# Mutational analysis of a minibinder against an APC4 WD40 domain-containing protein

A tryptophan on a strand near the end of the target chain marked the site studied here, accompanied by a tyrosine and several phenylalanines on nearby loops. The target was the anaphase-promoting complex subunit 4 WD40 domain-containing protein from Mucoraceae, and the starting design was an 88-residue minibinder.

Target sequence: MIVSSNSGCFRSNSQKITAMAYSPPHLITAHANNTMEHYLVVSINGSLKIQFKQTLYGHTFRVDALAIDASKQRLVSGDRSGIKIWDLAAQSGECQATLENYTDQFNMPELPHAKINTIGFDEDKIVAILTLSKGPLIKSWSFDF

Starting binder sequence: MRRLIPIEVLIEPKPNGTIDIHVRVYFNGKLLNEVTVTIKKSDDNTKVSAEIPVPLGPSDVVVVKVYVHYDAEDDEVSVEAEVVRKQN

Structure prediction before any mutation:
């Protein structure tokens, strides 16, 4: 990848990385403006090259956690409002699905600002773990049967 | 067709030496059912289970099975929650 970006304002001015994940060949960076950038890390003649592929739009809050399954070309990303699922093979820049947070039933004022510490997924479920003052909160989205 | 069943588990240790495990099950953005499992830290290797029926429709019920294990030696709480179909 050349230093040139599609938008110098996005990359040069203010875009602090807030989360990052790497699972070859995929590198995902999340930024303070709530976007993510998708890069491919490739080896060409013994040199590593980082090739920009796309910007991923849709998060409305800081992305705190990322998980990649490179074999399935799948990215899962979380902000405090929910989880988004992405197909890394697509070039649309839009997510495949959004799993929205449900109403806060624990009456915890820190929950809207709580950071997702960890996110993970398999074929049957997505799991996010947050640390709250009362204790750990585990959110999962599980499939039936 | 598989469906996504959101589940929240809050593990809340209490000053009196108990641990409350709150499990809430949602569907279509609404809380459908919940259970609280309470264990005592003074008990050695406590295991507790609960079943949470989740009616998704008139003839369409799934069950969330919750298993809680407290290991007093390591002071660790393990919670498992699985979604199983009640019918068919």
């Amino acid at each position: 990848m050349i230093v040139s970006s599609n938008s110098g304002c996005f990359r040069s001015n203010s875009q602090k990385i807030t989360a990052m994940a790497y699972s070859p060949p995929h590198l995902i960076t999340a930024h303070a403006n709530n976007t993510m950038e998708h890069y491919l890390v490739v080896s060409i003649n013994g040199s590593l090259k980082i090739q920009f592929k796309q910007t991923l739009y849709g998060h409305t809050f800081r992305v705190d956690a990322l998980a990649i399954d490179a074999s399935k070309q799948r990215l899962v990303s979380g902000d405090r409002s929910g989880i988004k699922i992405w197909d890394l093979a697509a070039q649309s820049g839009e997510c495949q699905a959004t799993l929205e947070n449900y109403t806060d039933q624990f009456n915890m004022p820190e929950l809207p600002h709580a950071k997702i510490n960890t996110i993970g997924f398999d074929e049957d479920k997505i799991v996010a773990i947050l640390t709250l003052s009362k204790g750990p909160l585990i959110k999962s989205w599980s499939f039936d049967f | 067709m598989r469906r996504l069943i959101p589940i929240e588990v809050l593990i809340e240790p209490k000053p009196n030496g108990t641990i409350d495990i709150h499990v809430r099950v949602y569907f279509n953005g609404k809380l459908l059912n919940e259970v609280t499992v309470t264990i005592k830290k003074s008990d050695d290797n406590t295991k507790v289970s609960a079943e949470i029926p989740v009616p998704l429709g008139p003839s369409d019920v799934v069950v969330v099975k919750v298993y809680v294990h407290y290991d007093a030696e390591d002071d660790e709480v393990s919670v498992e929650a699985e979604v199983v179909r009640k019918q068919n």

All structures and binding outcomes were predicted by computer, and none was measured. In the starting model, the binder's first strand paired with the target strand, with backbone hydrogen bonds joining binder I5, I7, V9 and I11 to target S142, S140, I138 and P136, respectively. Each variant carried binder mutations made on the best design so far, termed the reference, and was compared with it.

1. The binder bearing E12->D fell far short of the reference in predicted binding. E12, on the first strand, had rested against target K134, whereas the variant could not be placed reliably. Aspartate keeps the charge but is one methylene shorter, so reach may have mattered, although this contact hardly explained so large a loss.

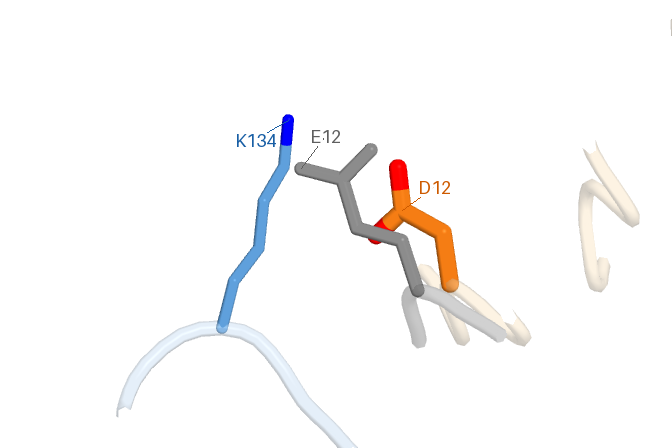
E12->D is shown near target K134, with the old side chain gray, the new one orange and the target blue. Each close-up shows one of several predicted models, with close polar atoms joined by dashes; the discussion ignores those that don't recur across predictions.

2. E8->K, H22->Y and L31->Y were together flagged for a large predicted affinity loss. Binder E8 had formed a salt bridge with target K139, while H22 and L31, on the next strands, had touched target F106 and Q105, respectively. No dependable complex emerged. Repulsion between the new lysine and K139 was plausible, but the mutations were not separated.

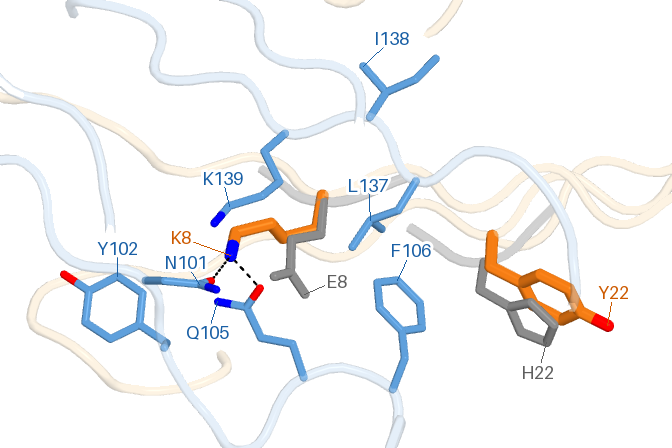
E8->K and H22->Y are shown with target residues including Y102, Q105, F106 and K139.

3. L10->W seemed to hurt modelled binding severely. The first-strand leucine had nestled among target F106, M108 and L137, and with tryptophan the binding mode became uncertain. The indole was probably too bulky for this hydrophobic patch.

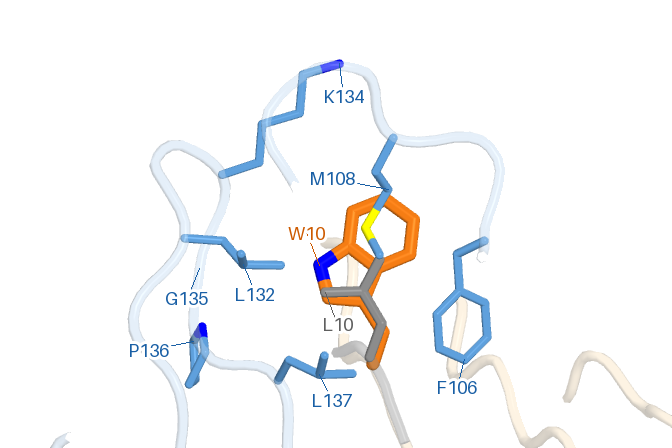
L10->W is shown with target residues including F106, M108 and L137.

4. In the presence of V9->A, predicted binding appeared essentially unaffected, and the reference was retained. Alanine preserved the backbone hydrogen bond to target I138, suggesting that this strand position contributed mainly through its main chain.

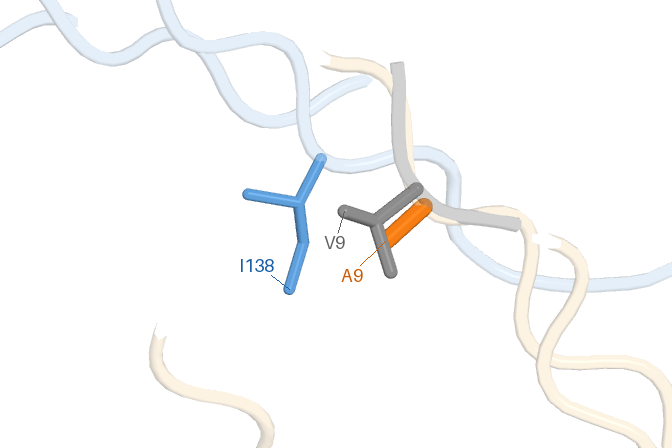
V9->A is shown beside target I138.

5. I read L10->F as a loss for predicted binding. Phenylalanine kept the contacts with target M108 and L137 and reached K134, G135 and P136, but gave up F106. Together with the tryptophan result, this suggested that leucine's fit mattered more than added aromatic surface.

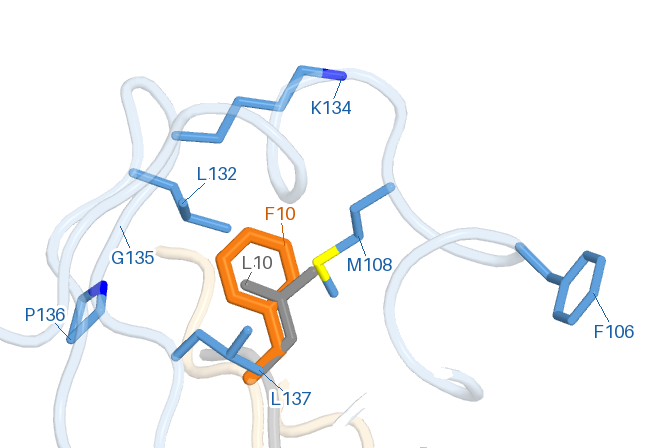
L10->F is shown with target residues including F106, M108, K134 and L137.

6. The binder bearing R2->L, I7->T and Y26->L was predicted to underperform the reference. In the binder's opening loop, L2 still touched target F143 but lacked arginine's salt bridge to D124 and hydrogen bond to the E123 backbone. On the second strand, L26 kept target Y102 but lost Q105, while T7 remained paired with target S140. The lost contacts offered a likely explanation, without singling out one mutation.

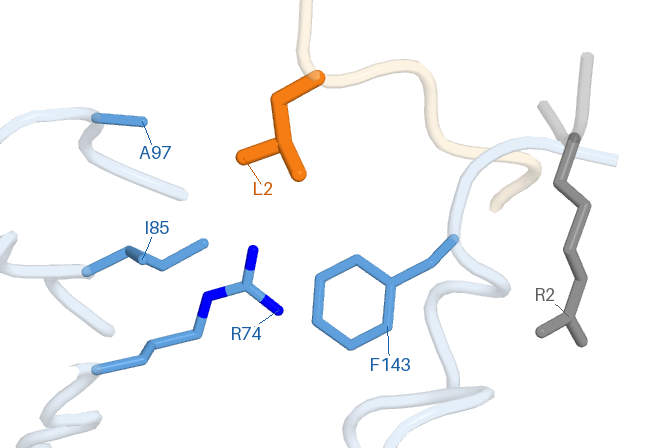
R2->L is shown with target R74, I85, A97 and F143, with the old binder superimposed on the new pose.

7. R24->P drew a flag for a predicted drop in affinity. This second-strand arginine had lain against target Q105 and F106 and hydrogen-bonded to the Q105 backbone. The variant had no trustworthy bound structure. Proline lacks both that long side chain and a backbone amide hydrogen, so it may also have disturbed the binder's sheet.

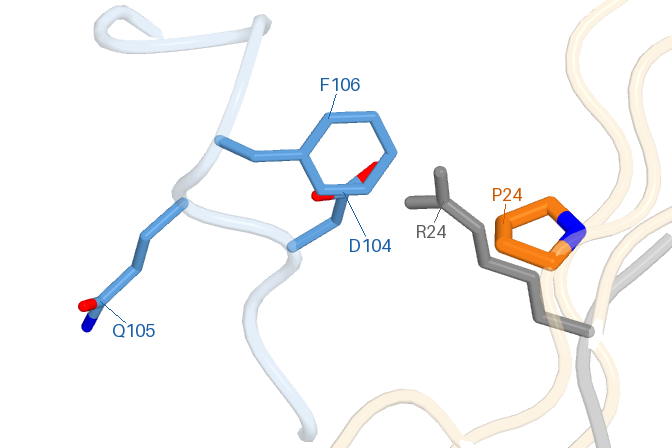
R24->P is shown with target D104, Q105 and F106.

8. R85->L seemed to hurt computed binding. On the binder's sixth strand, arginine had only grazed target F145, whereas leucine settled against it. This apparently favorable contact did not explain the loss, and the starting design remained the reference.

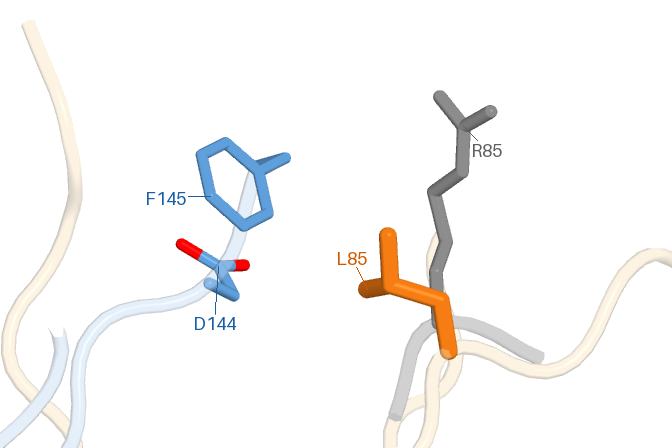
R85->L is shown with target D144 and F145.

9. With P6->L present, predicted binding appeared greatly enhanced, and this variant became the reference. Like proline, the first-strand leucine contacted target Y102 and W141, the site's tryptophan, and it also reached K139. Binder I5, L56 and V62 gained contact with target F145, while binder R2 lost its bonds to target E123 and D124, and binder L4 left target L99. Leucine may have covered the aromatic rings better while allowing a more regular strand.

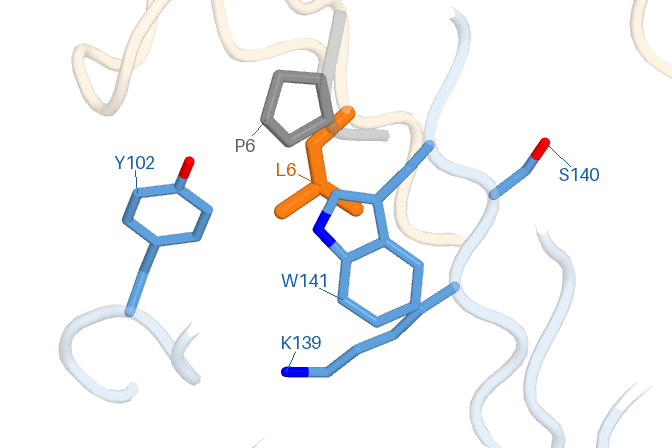
P6->L is shown with target Y102, K139, S140 and W141.

10. I regarded M1->Q, L4->M and E8->L as a joint gain for predicted binding, and all three were carried forward. In the opening loop, position 1 made no stable contact before or after, while M4 kept target W141 and F143 and recovered L99. L8 gave up the salt bridge but stayed against target K139 and F106 and added Q105. Binder R3 gained a hydrogen bond to the target F145 backbone, and binder L6 lost target K139. Better nonpolar packing was a plausible cause, though no single mutation could be credited.

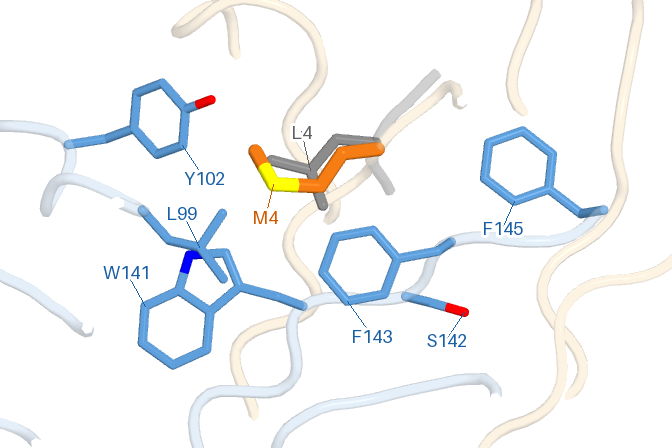
L4->M is shown with target residues including L99, W141 and F143.

11. The binder bearing I5->V was predicted to perform like the reference and was not adopted. Valine retained both the backbone bond to target S142 and the contact with F145, so the smaller branched side chain apparently sufficed on this strand.

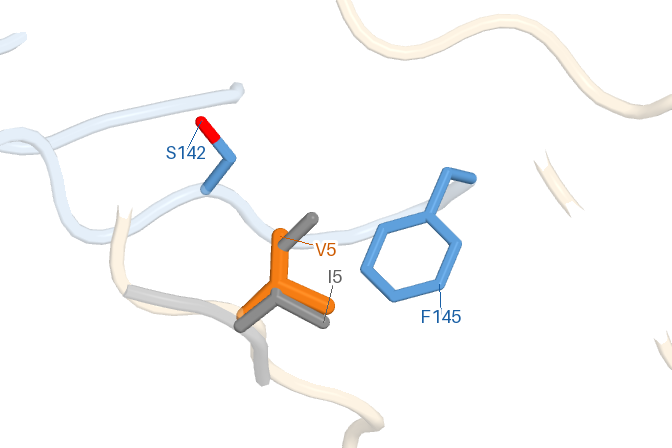
I5->V is shown with target S142 and F145.

12. I7->T was flagged as roughly neutral for predicted affinity and was not kept. Backbone pairing with target S140 persisted, and binder V83 gained contact with target S142. Threonine, like isoleucine, suits strands. This hinted that the loss in variant 6 arose from its other mutations, although the reference had since changed.

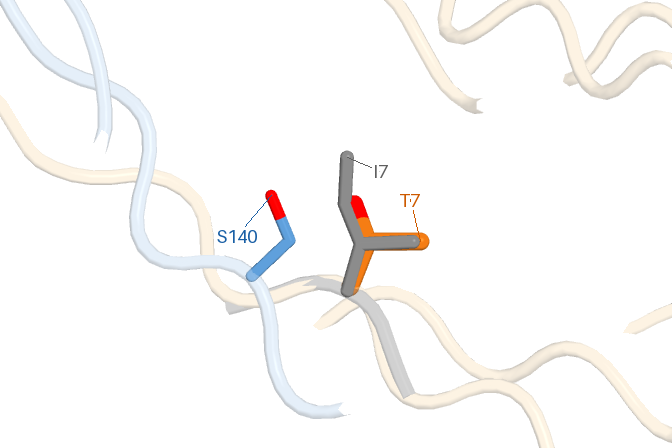
I7->T is shown beside target S140.

13. L6->D, V9->I and E12->H together seemed to damage modelled binding badly. D6 kept target W141 but lost Y102, and binder R3 lost its hydrogen bond to target F145. I9 still paired with target I138, and H12 still touched target K134. Placing a carboxylate against aromatic rings was a likely penalty, but a contribution from H12 could not be excluded.

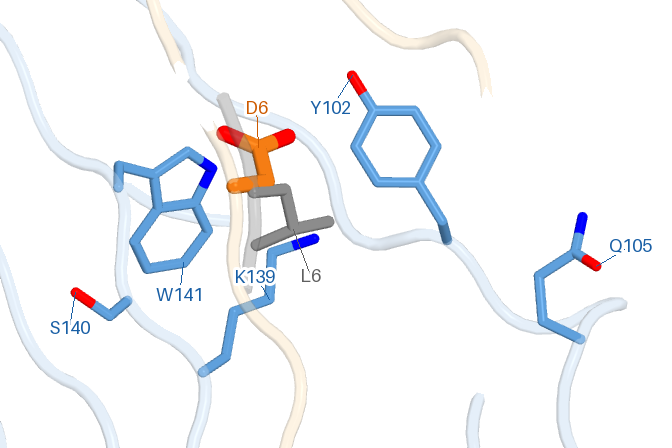
L6->D is shown with target residues including Y102, K139 and W141.

14. In the presence of M4->T, I5->V and N28->R, computed binding appeared little changed, and the reference stood. T4 kept target W141 but lost L99 and F143, and binder R2 also left F143. V5 preserved its contacts, and binder loop position 28 still only brushed target Y102. The packing around position 4 therefore seemed dispensable, unless the other mutations compensated.

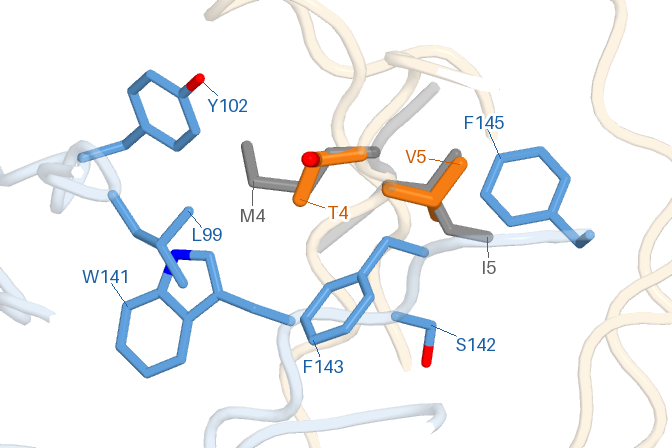
M4->T and I5->V are shown with target residues including L99, W141, F143 and F145.

15. To my eye, V9->I was a non-event for predicted binding, and valine was retained. The backbone bond to target I138 survived, as it had with alanine, making this mutation an unlikely cause of the loss in variant 13.

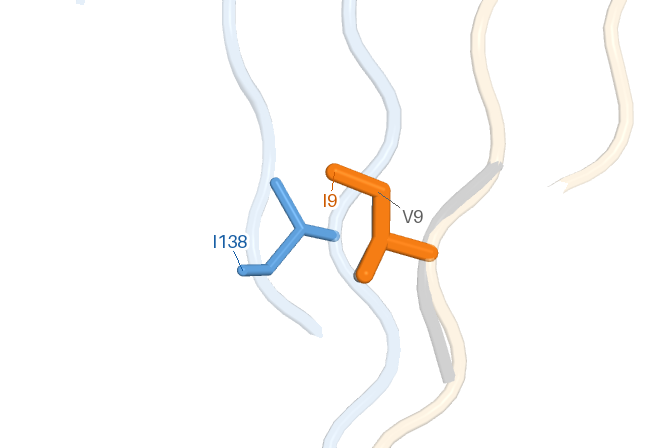
V9->I is shown beside target I138.

16. The binder bearing R3->V, L10->W and R85->M was predicted to do far worse than the reference. Binder R3 had bonded to target F145, which binder R85 scarcely reached, and L10 had contacted target F106, M108, K134 and L137. The variant could not be positioned with confidence. Tryptophan was the leading suspect, given variant 3, although replacing R85 had also been unfavorable before.

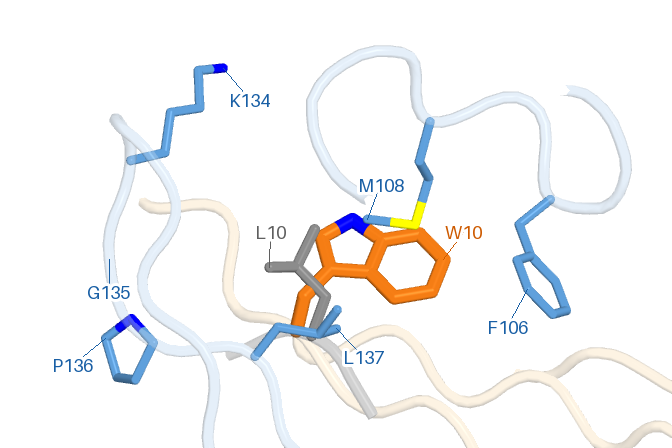
L10->W is shown with target residues including F106, M108, K134 and L137.

The best design overall was variant 10, which carried M1->Q, L4->M, P6->L and E8->L. Its interface was modelled with confidence, and its predicted binding was far better than that of the starting design.

Final binder sequence: QRRMILILVLIEPKPNGTIDIHVRVYFNGKLLNEVTVTIKKSDDNTKVSAEIPVPLGPSDVVVVKVYVHYDAEDDEVSVEAEVVRKQN

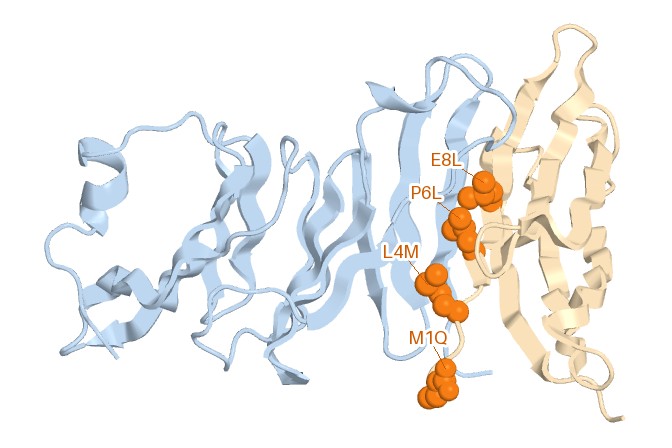
The final complex is shown with the target pale blue, the binder pale orange and the side chains that differ from the start as orange spheres.

Overall, the predictions favored a binder strand paired with the target through the backbones of positions 5, 7, 9 and 11, of which the first three tolerated modest side-chain changes. Between them, leucine was favored at position 6, against target Y102 and W141, and at position 10, against target F106, M108 and L137. Binder L8 and M4 were supported only as part of a combination. The predictions argued against proline and probably aspartate at position 6, aromatic bulk at 10, aspartate at 12, proline at 24, leucine at 85 and, less certainly, lysine at 8. They favored keeping binder E12, R24 and R85, and tentatively R2 and Y26, around a row of medium-sized aliphatic side chains facing the target's aromatic residues.